Engineer: How does an antibody grip a largely helical surface where aspartates and a glutamate crowd around leucines and a tryptophan? That is the site on this bacterial DUF1415 domain-containing protein.

The target sequence is: MVVGLNLCPFSHNVIAQDQVYYAICDATIDAQLKQFYVNELQRLLGANENDVATSLLMFTRGLEEFDDYLDLLDWFQQLLEKAELTEHVQLASFHPQYQFEGVAANDLSHFTNRSPYPTIHLLRQDQMTKALAHVLDPKKIYIDNIKTLNKLGRQQVEALCPWGK

The starting antibody Fv is: VH: EVQLVESGGGLVQPGGSLRLSCAASGFTFSRATIHWVRQAPGKGLEWVAYIYVRDGETSYADSVKGRFTISADTSKNTAYLQMNSLRAEDTAVYYCARSRGSYSYDSPLEYWGQGTLVTVSS VL: DIQMTQSPSSLSASVGDRVTITCRASQSISSRLAWYQQKPGKAPKLLIYSASSLSSGVPSRFSGSGSGTDFTLTISSLQPEDFATYYCQQYYDLPPTFGQGTKVEIK

In silico complex, binder last:
């Protein structure tokens, strides 16, 4: 959905070049979740960016509640900070029930970050900087995404994203 | 609703012992991190200890290491602070608090009890 | 240990005033900073976490900003119920540490 509607400027190019690593985690135990995350950080940072530009960490068990997902996301962010890796990696968030803080619950803009599974996207800071260097107005990407969703309307957006109802 | 209720405060002589209790309700206790924070009369806040209930991990402020022990009983949804070798400088209101997140023991303290007063005096 | 220094230690203000309290960490704490409000005889109440995120039920006149070492709590239009002591607290590293507090008093 995100790539098909051109909702993420980074993802189209990276997916077309087969540079996304997809990692699946079915763990529910904290130590296993941490080990999974650490392993995937090491994989991304140890790989040539032309081979693995970015990673998607998909969680198939647990985290169905958005608040539980946000707790995990904050914990992973803390781990990134304590490892002093925030200059190299940033996290982007996706969830079937994603909601932007301060936005009406039925607003279509939430669909920009809805996904089939709870997902944490590991982004290289270097590649994000390079991708945005060619964008004249980064805020326009967000505005265009909102316009795209609004033009489609709720019925069509929900048909394209049945998990995100 | 989330509730934390401290008990067990009182007057104790220097060198004595006291056990504080923090009875919890309204959340999944086994997934929580419980902290003790104290405040001496007219003074600021000082963190004392935490327990991450799920795995039993604990940590202590240097001022209380070796004298205080934090524990939890999941069958009673209660955390405890066993205080030994008490000193006058341990006189304070003791609050228990629950951290905001389920995964991080280093997180903000979202829910607080009412506090229980401990006075260490001859 | 990371030391947290608040300024000022006290201030006097009138209802409707804009109030600013600062907090400085002895080393970078990223955005792992919380603000608490405490009224006499009561437990602290979480206002702000992650430097700028409002806790549930906190009025929008409260705002937080900063990252790294320098942080600010702002009350845009002081209300009678806002006269209290305010504490910052880092939760970046153990032990968690608090600022010494800022007492906001009625002028």
């Amino acid at each position: 959905m995100v790539v098909g509607l051109n909702l993420c400027p980074f993802s189209h190019n990276v997916i077309a070049q087969d540079q996304v690593y997809y990692a699946i985690c079915d763990a529910t135990i904290d130590a296993q979740l941490k080990q999974f995350y650490v392993n995937e950080l090491q994989r991304l940072l140890g790989a040539n960016e032309n081979d693995v530009a970015t990673s998607l960490l998909m969680f198939t068990r647990g985290l169905e509640e958005f608040d539980d997902y946000l707790d995990l996301l904050d914990w992973f962010q803390q781990l990134l900070e304590k490892a002093e890796l925030t200059e190299h990696v940033q996290l982007a968030s996706f969830h079937p029930q994603y909601q932007f803080e301060g936005v009406a619950a039925n607003d279509l803009s939430h669909f920009t970050n809805r996904s089939p599974y709870p997902t944490i996207h590991l982004l290289r800071q270097d590649q994000m900087t390079k991708a945005l260097a060619h964008v004249l107005d980064p805020k326009k990407i967000y505005i265009d995404n909102i316009k795209t969703l609004n033009k489609l309307g709720r019925q069509q957006v929900e048909a394209l994203c049945p998990w995100g109802k | 609703e989330v509730q934390l209720v401290e008990s067990g405060g009182g007057l104790v002589q220097p060198g004595g012992s006291l056990r504080l209790s923090c009875a919890a309700s309204g959340f999944t206790f086994s997934r929580a991190t419980i902290h003790w924070v104290r405040q001496a009369p007219g003074k600021g806040l000082e963190w004392v200890a935490y327990i991450y209930v799920r795995d039993g991990e604990t940590s202590y402020a240097d001022s209380v290491k070796g004298r205080f022990t934090i524990s939890a009983d999941t069958s009673k949804n209660t955390a405890y602070l066993q205080m030994n070798s008490l000193r006058a400088e341990d006189t304070a209101v003791y609050y228990c608090a629950r951290s905001r997140g389920s995964y991080s023991y280093d997180s903000p303290l979202e829910y607080w009890g009412q506090g229980t007063l401990v006075t260490v005096s001859s | 240990d990371i030391q947290m220094t608040q300024s000022p230690s006290s201030l006097s203000a009138s209802v409707g005033d804009r109030v600013t309290i600062t907090c400085r960490a002895s080393q970078s704490i990223s955005s792992r900073l919380a603000w608490y409000q405490q009224k006499p005889g009561k437990a602290p109440k979480l206002l702000i976490y992650s430097a700028s995120s409002l806790s549930s039920g906190v009025p929008s006149r409260f705002s937080g900003s900063g990252s790294g070492t320098d942080f600010t709590l702002t009350i845009s239009s002081l209300q009678p119920e806002d006269f209290a002591t305010y504490y910052c607290q880092q939760y970046y590293d153990l032990p968690p540490t608090f600022g010494q507090g800022t007492k906001v008093e009625i002028k």

Analyst: Burying charged groups costs them their water, so they need partners in return. All structures and outcomes here are computed predictions, unverified by measurement. Numbering runs sequentially along each chain, with H: marking the heavy chain, L: the light chain, and no prefix the target.

Engineer: What does H:Ser102Gly do to the starting design?

Analyst: It ranks lower, and the starting design remains the current lead. This CDR-H3 serine hydrogen-bonds to Asp71 through both side chain and backbone. With glycine, no reliable complex emerges, so added loop flexibility is only a possible cause.

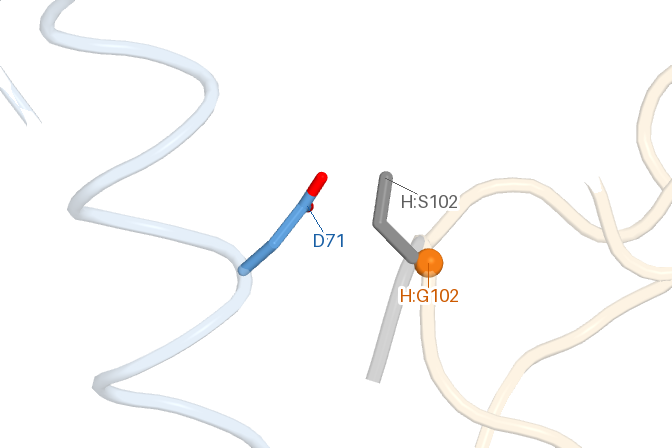
H:Ser102Gly near Asp71, with the old side chain in gray, the new in orange and target residues in blue. Only one of the repeated predictions is pictured each time, with dashes for its possible hydrogen bonds; the text counts only contacts that most of the models share.

Engineer: And L:Tyr91Asn, in CDR-L3?

Analyst: The candidate is predicted to bind worse and is dropped. The tyrosine only grazes Gln78, and the mutant's placement is uncertain, so the contacts do not explain the loss.

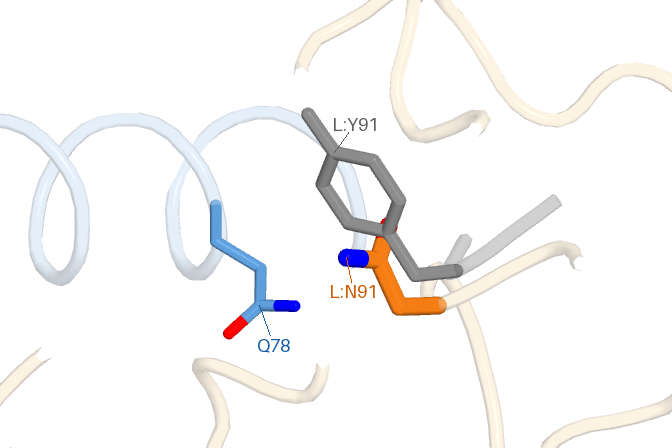
L:Tyr91Asn with the target's Gln78.

Engineer: What about its neighbor, L:Tyr92Trp?

Analyst: Predicted binding is improved, making this the current lead. Tyrosine only brushes Glu81 and Lys82, whereas tryptophan rests against both and forms a backbone hydrogen bond with Lys82. The larger ring probably covers their aliphatic stems better. The gain comes despite H:Asp106 losing its bonds to Gln78 and Lys82.

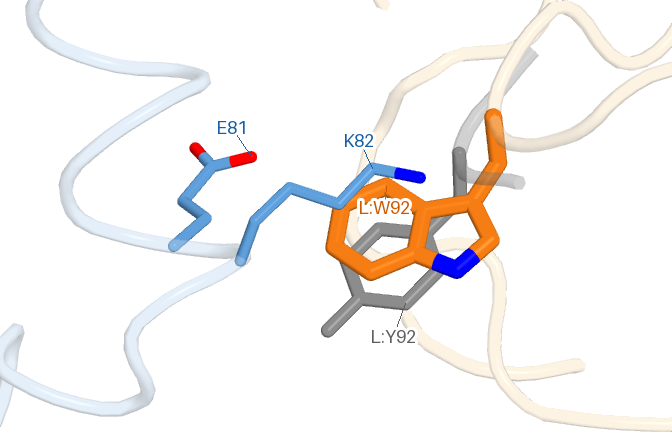
L:Tyr92Trp beside Glu81 and Lys82.

Engineer: How does H:Ser102Ala/H:Tyr103Met fare?

Analyst: It ranks far lower and is discarded. In the current lead, the serine bonds to Asp71 and the tyrosine lies against Asp30, Asp71, Leu72 and Trp75. The mutant has no dependable arrangement on the target. Losing that broad ring may matter, but the two mutations cannot be separated.

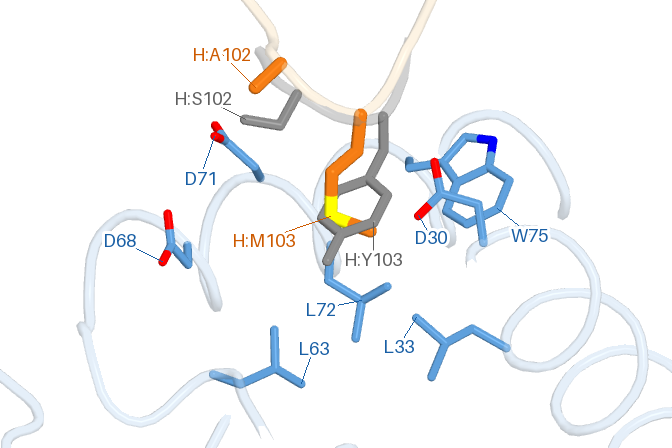
H:Ser102Ala/H:Tyr103Met amid Asp30, Asp71, Leu72 and Trp75.

Engineer: What happens with H:Tyr52His/L:Trp92Lys?

Analyst: The modelled interaction gets much weaker, so neither is kept. The pair replaces a CDR-H2 tyrosine that bonds to Asp30 and the tryptophan covering Glu81 and Lys82. With the new complex unresolved, either could be responsible.

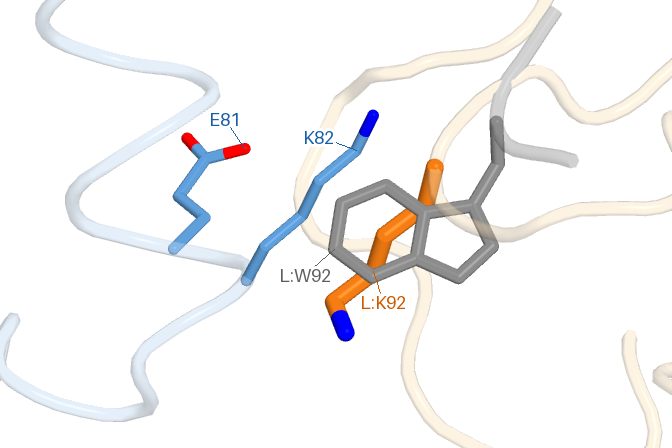
L:Trp92Lys near Glu81 and Lys82.

Engineer: And L:Tyr91Asp?

Analyst: It is predicted to be severely damaging and is rejected. The tyrosine's faint contact with Gln78 explains little, and the mutant cannot be placed with confidence. Another negative charge near an acidic surface may be unwelcome.

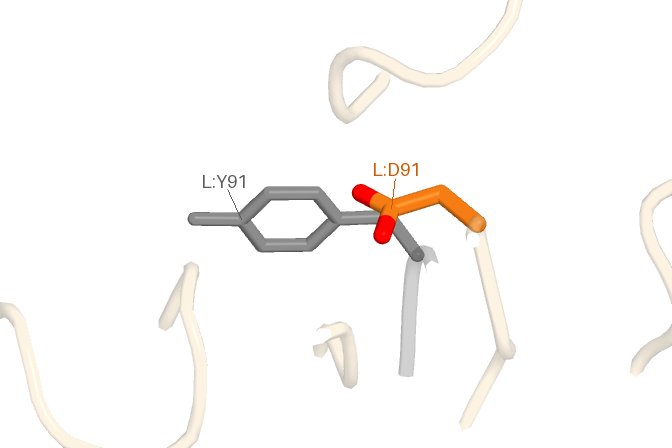
L:Tyr91Asp, with no target residue close enough to be drawn.

Engineer: What about H:Tyr52Lys/H:Arg54Lys?

Analyst: This candidate is predicted to bind better and becomes the current lead. At H:52, a hydrogen bond to Asp30 turns into a salt bridge, while H:54 keeps its salt bridge to the same residue. Flanking the carboxylate with positive charges plausibly helps, though neither mutation is assessed alone.

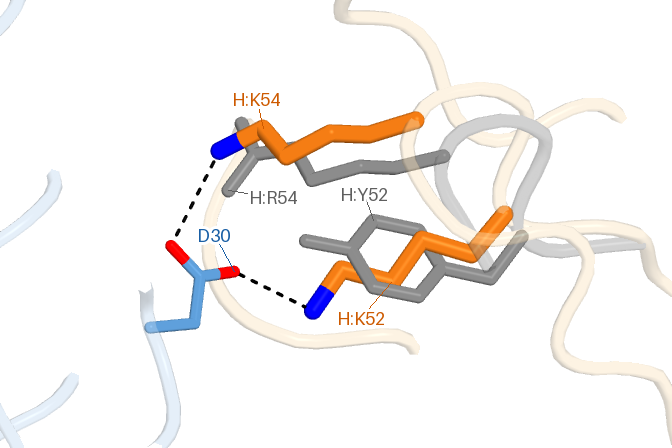
H:Tyr52Lys/H:Arg54Lys around Asp30.

Engineer: How does H:Tyr103Phe/L:Tyr91Asn compare?

Analyst: Predicted binding is essentially unchanged, and the current lead stands. Phenylalanine preserves the tyrosine's packing and also reaches Leu63, suggesting that the ring matters more than the hydroxyl. Asparagine skims Gln78 as tyrosine does. Its earlier penalty may depend on the background or be offset here.

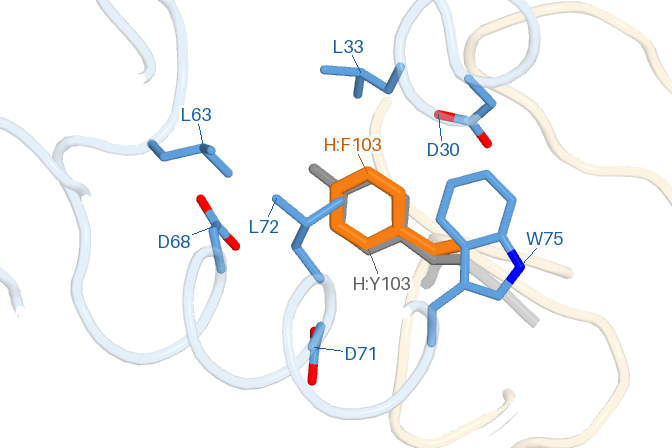
H:Tyr103Phe among Asp30, Leu63, Asp71, Leu72 and Trp75.

Engineer: And H:Ser102Thr?

Analyst: It is predicted to be tolerated, without displacing the current lead. The serine's hydrogen bond to Asp71 gives way to glancing contacts with Asp30 and Asp71, while H:Asp106 gains packing against Gln78. That hydrogen bond therefore seems dispensable.

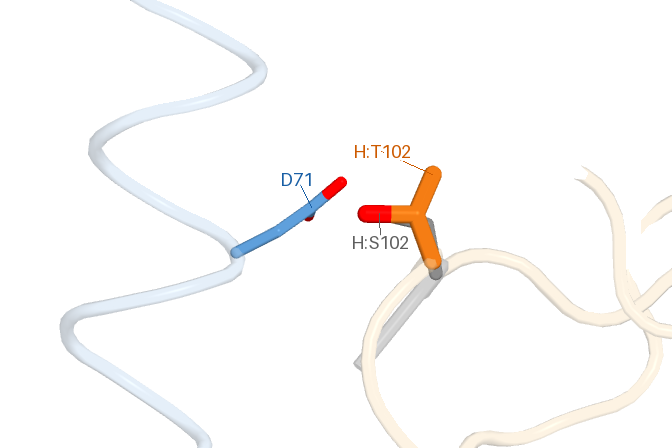
H:Ser102Thr next to Asp71.

Engineer: What does H:Tyr103Ser do?

Analyst: Predicted binding is reduced, so tyrosine stays. The ring spans Asp30, Asp71, Leu72 and Trp75, but serine manages only a light touch on Trp75. H:Ser104 also loses its hydrogen bond to Gln78. A small hydroxyl side chain apparently cannot fill this partly hydrophobic patch.

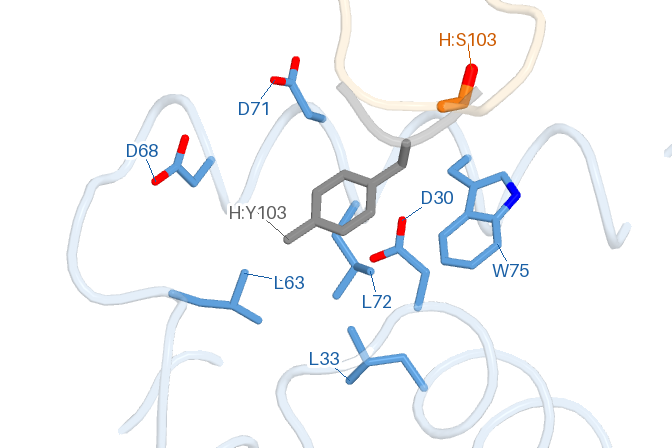
H:Tyr103Ser facing Asp30, Asp71, Leu72 and Trp75.

Engineer: What about H:Tyr105Pro, in the same loop?

Analyst: It is predicted to be advantageous and gives a new current lead. Neither residue makes lasting contact with the target, but the neighbors change. H:Tyr103 now lies against Asp68 and hydrogen-bonds to it, and H:Ser104 settles against Trp75. Proline restricts the backbone, so it may hold CDR-H3 in a better-fitting shape.

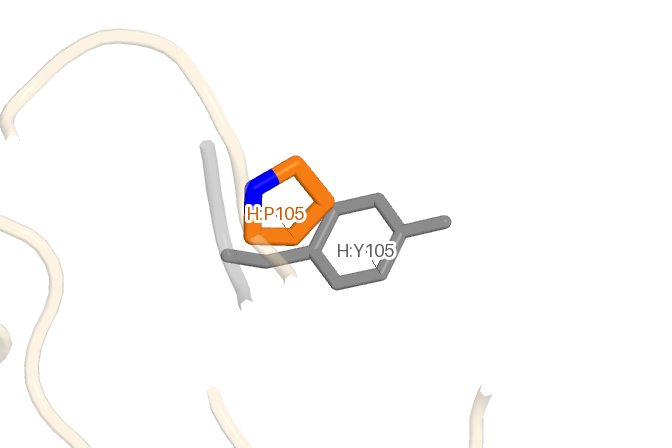
H:Tyr105Pro, with no target residue near enough to be shown.

Engineer: How does H:Gly101Ala/L:Arg32Thr turn out?

Analyst: It is predicted to bind far worse and is set aside. The glycine only just reaches Asp71, while the CDR-L1 arginine forms salt bridges with Asp74 and Glu81 and leans on Gln78. The mutant yields no trustworthy complex. Removing that charge is a likely cause, but alanine could also strain the loop.

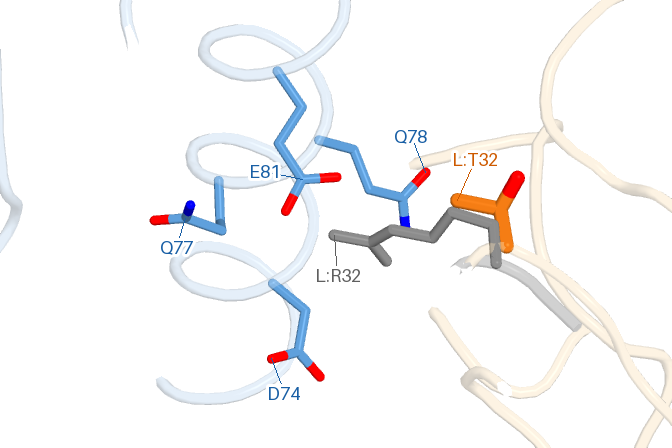
L:Arg32Thr near Asp74, Gln78 and Glu81.

Engineer: And H:Asp106Glu?

Analyst: It ranks about the same, so aspartate is retained. In the current lead, H:Asp106 again has its backbone hydrogen bond to Gln78 and its salt bridge to Lys82, and glutamate keeps both, suggesting that either length serves. A close approach between the like charges of H:Asp55 and Asp30 disappears, with no net predicted benefit.

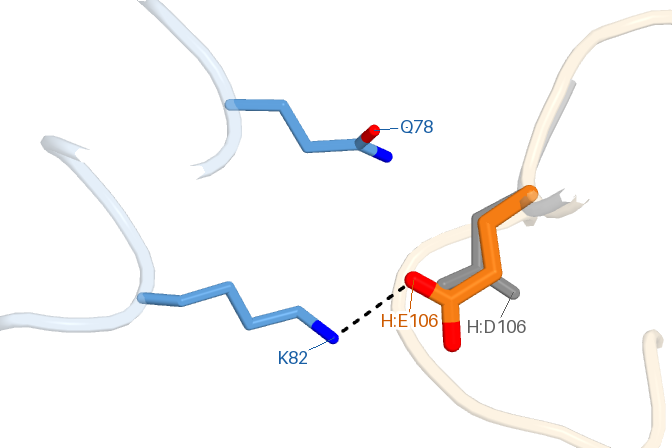
H:Asp106Glu with Gln78 and Lys82.

Engineer: What about H:Ser102Tyr/H:Tyr103Phe?

Analyst: The pair is predicted to be tolerated, leaving the current lead in place. The serine by now only skims Asp30, Asp68 and Asp71, and its replacement makes a backbone hydrogen bond to Asp71. Phenylalanine adds one too and keeps most of the ring's packing, but loses Asp68. H:Asp55 again no longer crowds Asp30. These gains and losses may cancel.

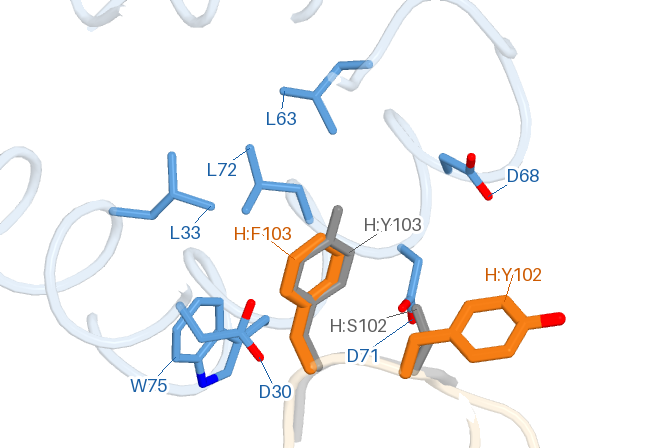
H:Ser102Tyr/H:Tyr103Phe near Asp30, Asp68, Asp71, Leu72 and Trp75.

Engineer: Which design is best overall?

Analyst: The one carrying H:Tyr52Lys/H:Arg54Lys/H:Tyr105Pro/L:Tyr92Trp. It ranks far higher than the start, with moderate confidence in its predicted interface.

Its sequence is: VH: EVQLVESGGGLVQPGGSLRLSCAASGFTFSRATIHWVRQAPGKGLEWVAYIKVKDGETSYADSVKGRFTISADTSKNTAYLQMNSLRAEDTAVYYCARSRGSYSPDSPLEYWGQGTLVTVSS VL: DIQMTQSPSSLSASVGDRVTITCRASQSISSRLAWYQQKPGKAPKLLIYSASSLSSGVPSRFSGSGSGTDFTLTISSLQPEDFATYYCQQYWDLPPTFGQGTKVEIK

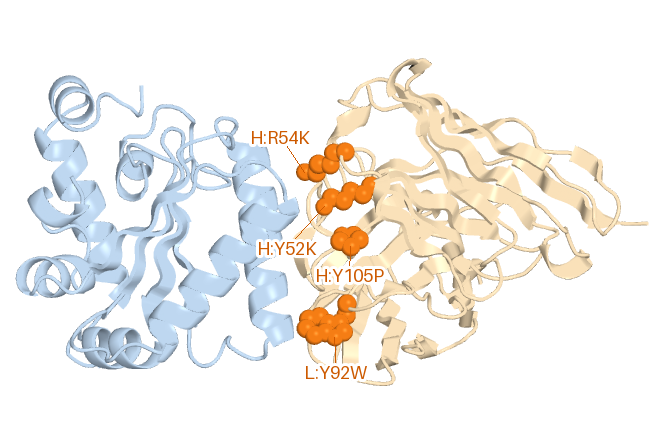
The whole final complex, with the target in pale blue, the binder in pale orange and side chains that differ from the start as orange spheres.

Engineer: So what does this target want from a binder?

Analyst: The predictions favor positive charges facing its acids: lysines at H:52 and H:54 for Asp30, and L:Arg32 for Asp74 and Glu81. They favor an aromatic ring at H:103 over Leu72 and Trp75, tryptophan at L:92 across Glu81 and Lys82, and proline at H:105, probably to shape the loop. H:Ser104 and L:Ser30 supply hydrogen bonds to Gln78 and Glu81, while Lys82 pairs with L:Asp93 and either acid at H:106.

They disfavor glycine at H:102, serine at H:103 and aspartate at L:91, and leave asparagine at L:91 doubtful. Replacing L:Arg32 or L:Trp92 also looks risky, although that evidence comes only from paired mutations.